Student: The starting design is a nanobody against a DUF6292 family protein from Streptomyces.

Target: MALLWLRPLPVYRPEVRRATARAETVLRARHVAPYLTDVAAALYRAGWTTTEAAPDVQFPGDDRVVAALVLDADQAPAPAVVWDERYGWRTAASRRHPITKGAVPPSEGEGVRYLTGGITPPPGDVVTALTPTNA

Starting nanobody: DVQLVESGGGLVQAGGSLRLSCAASGFTFSTASEYWGRQAPGKGREWVSDISASGGTTYYASSVKGRFTISRDNAKNTLYLQMNNLKPEDTALYYCVKVSWITDRSIRFVWGQGTQVTVSS

Here is the predicted structure of the unmutated complex.
């Protein structure tokens, strides 16, 4: 992820500090959007979405970027995938609400599986990690 | 309907200059955050440069800083990228990107169709 600019903060003001933190978080989302769009395209080429849908990007606690891609094709291996800037990719059990409310990401189990490959693996590796393998 | 139409691409020799434009319609341009992205052949898309809605603050990827200048003309609903000292590695399809708020808690990104820049050595 690209390094954001740094500048001195003004005199401490909680409202200004919170607004600055949200603005910096949205800026990080803008910088990662090309990667997320490439993953959306890879999932579409794999046949797991019906269109190249834009990721739904949200900001839990105004300090973390989380994005969802719904897998709406019948053959999809999961209802959705979610990217978290701190924890990487995971499957989600719900097409309607793939990003859970709380600040803490969900534990593995019940349709939630964390993918390997780090925070921003190549888009093809995301597809591979979702694809069943013969072992 | 949000529309983003990029123009100004072309073939240029290394060391040359191009100015890209993005004509925007279907939304209030003066309050919107917009940026330039690109995709080189066989590579993933990358962020290039970002500008605040007022035009007062700009940001650049390290690979283009000092060579590219982003600007906007809110009266003409147009975003610009001035590209100087172009290099073969700048060869890419260049996109104008808009941030769209879907709710007060979620955003999506809308991409234009892109304009091709090809830098020959």

How does it sit?

Tutor: Every structure and binding effect here is computed; none is measured. Numbering is sequential along each chain, with no antibody scheme.

The binder's CDR3 loop spans helix and strand. Its Trp101 touches target Arg22, Val26 and Phe59, its Ile107 pairs backbones with target Val57, and its Phe109 rests against target Ala29, Arg30, Ala33 and Val57. From the framework, Arg45 and Trp111 cover target Pro34 and Thr37. Salt bridges join binder Arg45 to target Asp38 and binder Asp50 to target Arg30.

Student: Call the best design so far the parent. Is the V99E mutant a stronger binder than its parent, or a weaker one?

Tutor: A stronger one, as predicted by the modelling. In CDR3, Val99 merely lies against target Arg30, whereas Glu99 forms a salt bridge with it, which probably explains the gain. Binder Arg108 also trades target Ala54 for a salt bridge with Asp56, while binder Ser33 loses its hydrogen bond to Arg30. The mutation is kept.

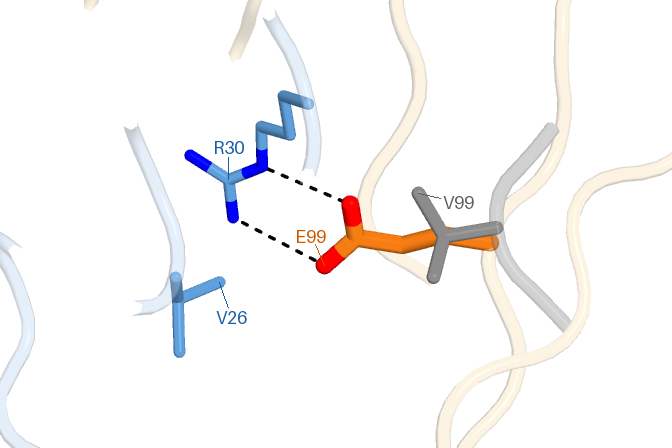
V99E beside target Val26 and Arg30, with the old side chain gray, the new one orange and target residues blue. In every panel, a dashed line is a polar contact in that particular model; a bond that most other predictions lack is treated as absent in the text.

Student: Is S33T predicted to bind more strongly?

Tutor: Yes, it appears to, and it joins the parent. Either CDR1 residue only grazes target Arg30, so the benefit may be indirect. Binder Trp111 picks up packing and a hydrogen bond with target Thr37, as also seen in the starting design.

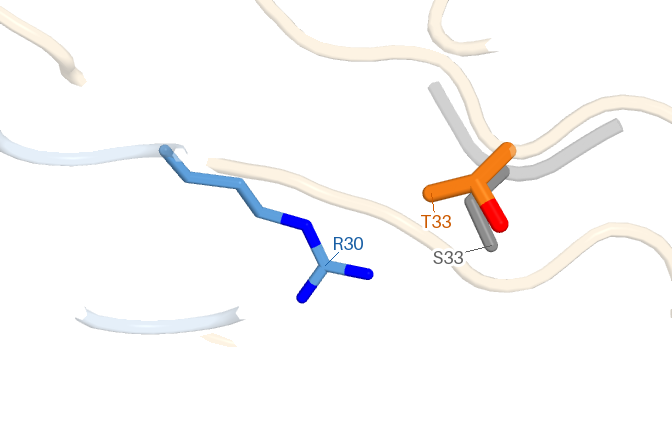
S33T beside target Arg30.

Student: Suppose E99W were present. Would the binder become poorer?

Tutor: Yes, far poorer in the prediction. No reliable placement emerges. Tryptophan cannot replace Glu99's salt bridge to target Arg30, and its bulk may not fit.

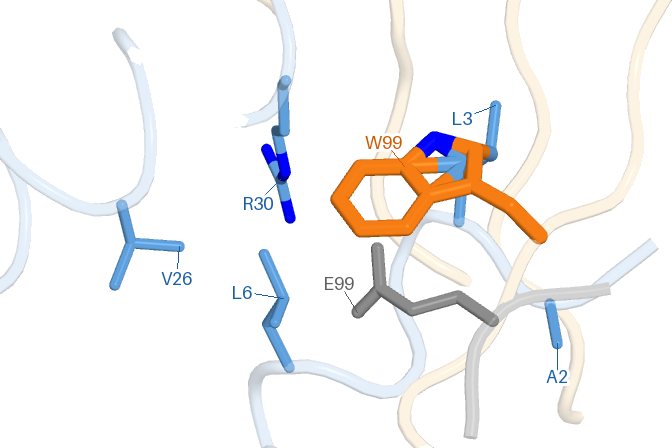
E99W with target Leu3, Leu6, Val26 and Arg30.

Student: How would you rate F109V?

Tutor: Most likely very harmful to predicted binding. The mutant has no convincing binding mode. Valine is presumably too short to reach from the target's helix at Ala29, Arg30 and Ala33 across to Val57, as the ring does.

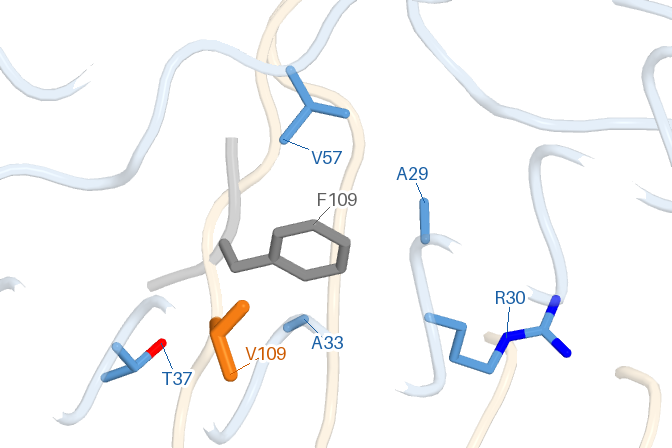
F109V with target Ala29, Arg30, Ala33, Thr37 and Val57.

Student: Does S106P improve the fit at the interface?

Tutor: No, modelled binding worsens greatly. Ser106 in CDR3 leans on target Gln58; proline holds no consistent contact, and the nanobody docks differently. Its ring may distort the backbone just before binder Ile107 pairs with the target strand.

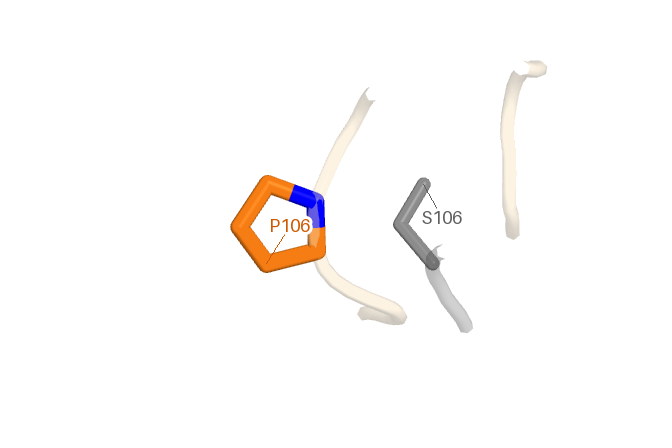
S106P, with the old binder laid onto the new pose.

Student: Does I107H favor binding or disfavor it?

Tutor: It strongly disfavors predicted binding. The parent's Ile107 nestles against target Val26 and Phe59 while hydrogen-bonding to Val57's backbone. With histidine the pose is uncertain, perhaps because a flat, polar ring suits this greasy patch poorly.

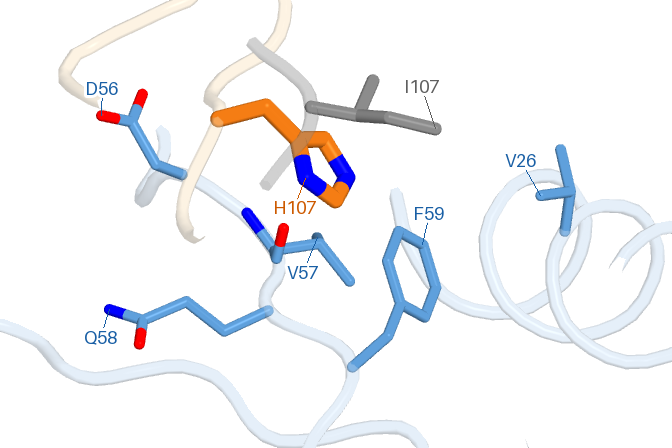
I107H laid onto the parent's pose, near target Val26, Val57 and Phe59.

Student: Which describes D104P better, stronger or weaker?

Tutor: Neither; it is expected to bind about equally, so the parent stays. This CDR3 position hydrogen-bonds to target Arg22 through its backbone, and proline preserves that, which may explain the tolerance. Binder Trp111 loses its packing against target Thr37 at no evident cost.

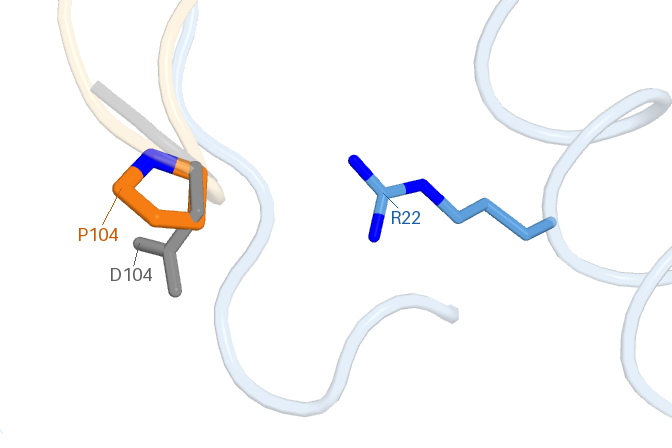
D104P beside target Arg22.

Student: Is F109L predicted to bind more tightly?

Tutor: No, it appears weaker. Leucine keeps target Ala33 and reaches Pro34, but gives up Ala29, Arg30 and Val57. The pose shifts, and binder Trp101 leaves target Arg22, among other changes. Leucine costs less than valine, suggesting that a larger hydrophobic side chain partly stands in for the ring.

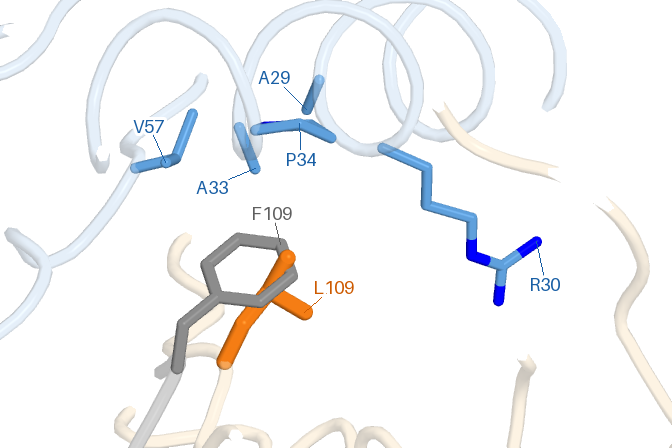
F109L with target Ala29, Arg30, Ala33, Pro34 and Val57.

Student: Would I107K make this a poorer binder?

Tutor: Yes, a much poorer one by prediction, with no trustworthy pose. Lysine would bring a charge to where isoleucine meets target Val26 and Phe59, and burying it there is probably costly.

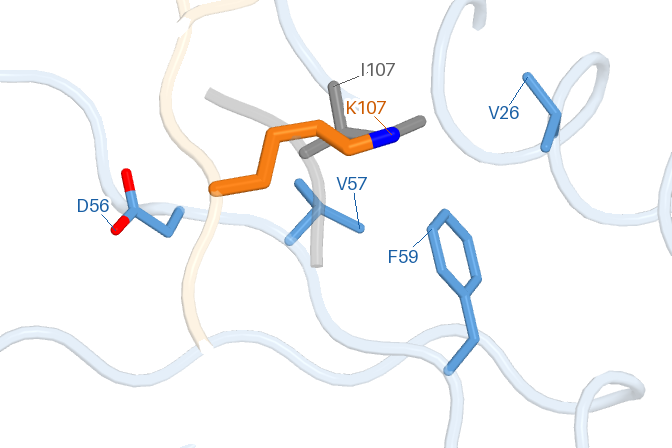
I107K laid onto the parent's pose, near target Val26, Asp56, Val57 and Phe59.

Student: How does I107W rate?

Tutor: Very harmful to computed binding, most likely. Its placement is also unresolved. Tryptophan is largely hydrophobic, so the space by target Val26 and Phe59 seems to select for size and shape too.

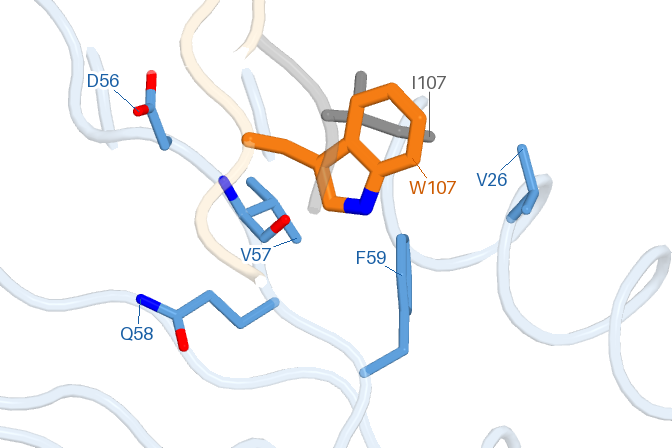
I107W laid onto the parent's pose, near target Val26, Val57 and Phe59.

Student: Does S106G improve complementarity?

Tutor: No, predicted binding falls sharply. Serine's contact with target Gln58 gives way to a faint brush along Asp56, Val57 and Gln58, and binder Asp104 loses its backbone hydrogen bond to target Arg22. Glycine may loosen the loop, and like proline it lacks serine's hydroxyl.

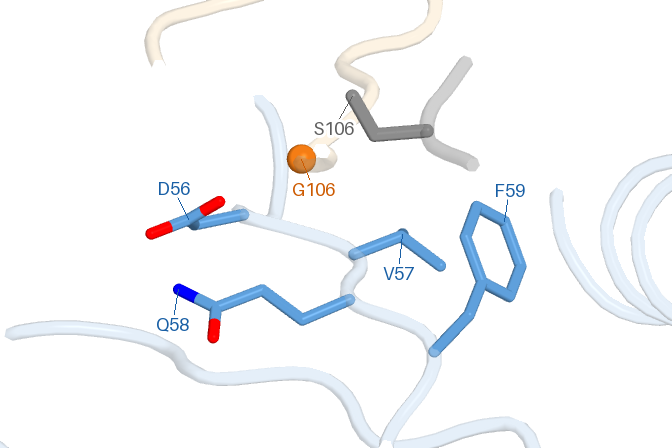
S106G with target Asp56, Val57, Gln58 and Phe59.

Student: Is I107Q favorable or unfavorable?

Tutor: Highly unfavorable, as modelled. No dependable complex emerges. Glutamine is uncharged and flexible, but its polar amide is probably a poor substitute for isoleucine against target Val26 and Phe59.

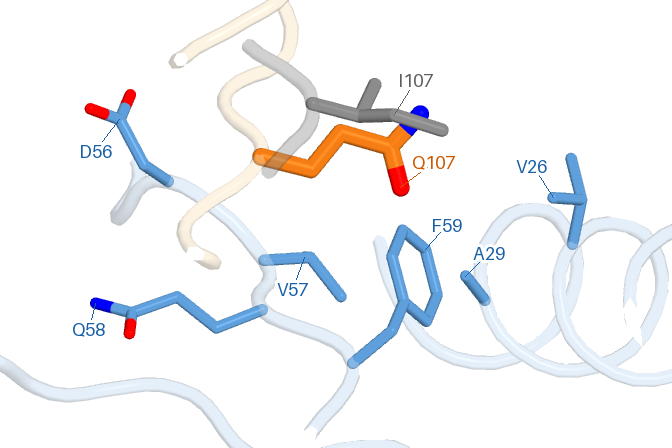
I107Q laid onto the parent's pose, near target Val26, Ala29, Val57 and Phe59.

Student: Is the S100V mutant stronger than the parent, or weaker?

Tutor: Weaker, in the prediction. Neither residue at this CDR3 position keeps a contact with the target. Binder Tyr59 parts from target Leu27, but the contacts don't clearly explain the result.

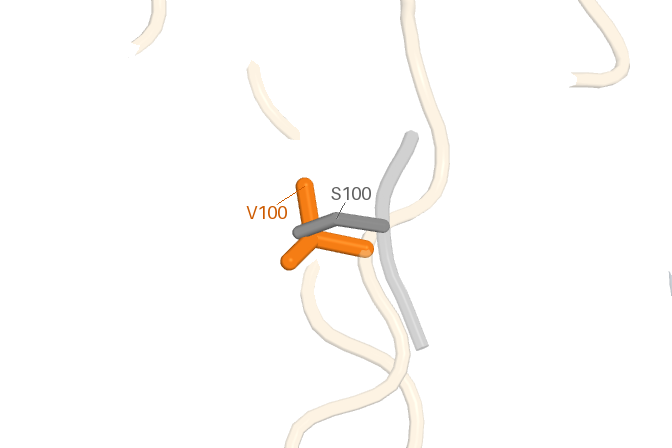
S100V in close-up.

Student: Is E99L expected to bind more strongly?

Tutor: No, it appears far weaker, and cannot be placed reliably. Like tryptophan, leucine removes the charge that pairs with target Arg30. The starting valine does dock without that charge, so extra nonpolar bulk may add to the harm.

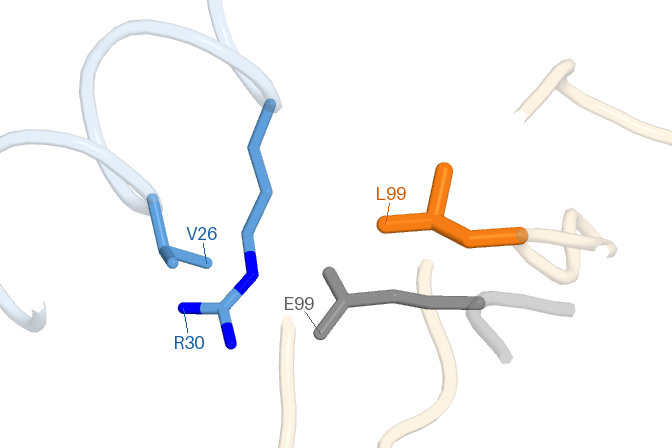
E99L laid onto the parent's pose, near target Val26 and Arg30.

Student: Suppose the binder carries R105K. Is it poorer?

Tutor: No, it is predicted to be far better, and becomes the parent. Arg105 in CDR3 shares a backbone hydrogen bond with target Phe59, while lysine only skims Val57, Gln58 and Phe59, so its own contacts don't explain the gain.

Changes elsewhere may contribute. Binder Trp47 leaves target His31 to touch Pro34 and hydrogen-bond to Arg30's backbone, and binder Ile107 settles against target Val57. However, binder Tyr35 and Tyr59 lose their packing against target Arg30 and Leu27, respectively.

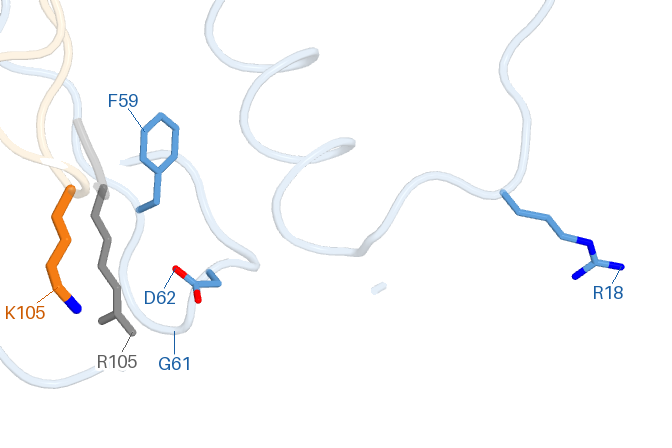
R105K with target Arg18, Phe59, Gly61 and Asp62.

Student: How would you rate K105D?

Tutor: Most likely very harmful to predicted binding, so lysine stays. Aspartate gains a salt bridge with target Arg22 but sits near target Asp62, where repulsion may outweigh it. Binder Trp47 also reverts to its earlier contact, and binder Tyr35 loses a hydrogen bond to target Arg30.

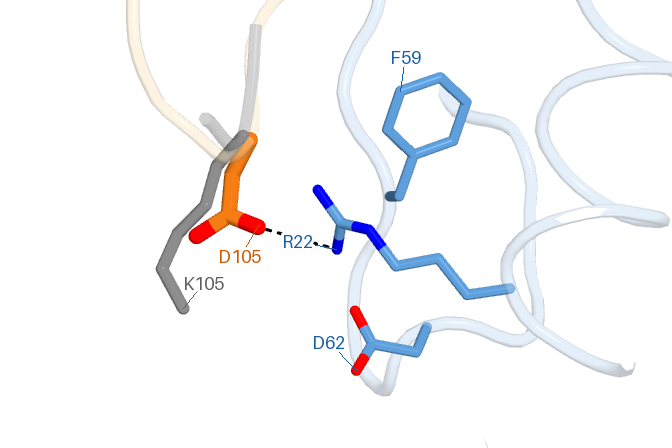
K105D with target Arg22, Phe59 and Asp62.

Student: Which design comes out best overall?

Tutor: S33T+V99E+R105K, which has a confidently modelled interface and is predicted to bind far better than the start.

Its sequence: DVQLVESGGGLVQAGGSLRLSCAASGFTFSTATEYWGRQAPGKGREWVSDISASGGTTYYASSVKGRFTISRDNAKNTLYLQMNNLKPEDTALYYCVKESWITDKSIRFVWGQGTQVTVSS

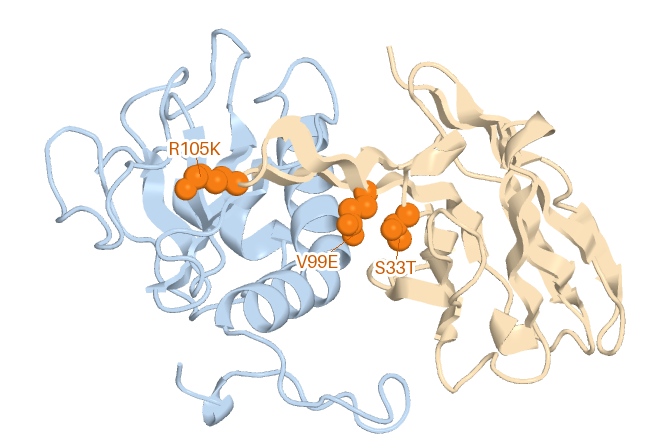
The final complex, with the target pale blue, the binder pale orange and the S33T+V99E+R105K side chains as orange spheres.

Student: What does this target want from a binder?

Tutor: The predictions favor glutamate at binder position 99, facing target Arg30, and closely fitted hydrophobic side chains in CDR3: Ile107 against target Val57 and Phe59, and Phe109 against target Arg30 and Ala33. They also favor threonine at 33, lysine at 105 and serine at 106, which hydrogen-bonds to target Asp56 in the final design. Binder Tyr35, Arg45, Trp47, Trp101 and Trp111 supply further contacts, though no mutant tests them.

They argue against leucine or tryptophan at 99, valine at 100, polar or oversized residues at 107, smaller aliphatic ones at 109, and a negative charge at 105 near target Asp62. Proline is tolerated at 104, where the backbone makes the contact, but both proline and glycine are best avoided at 106.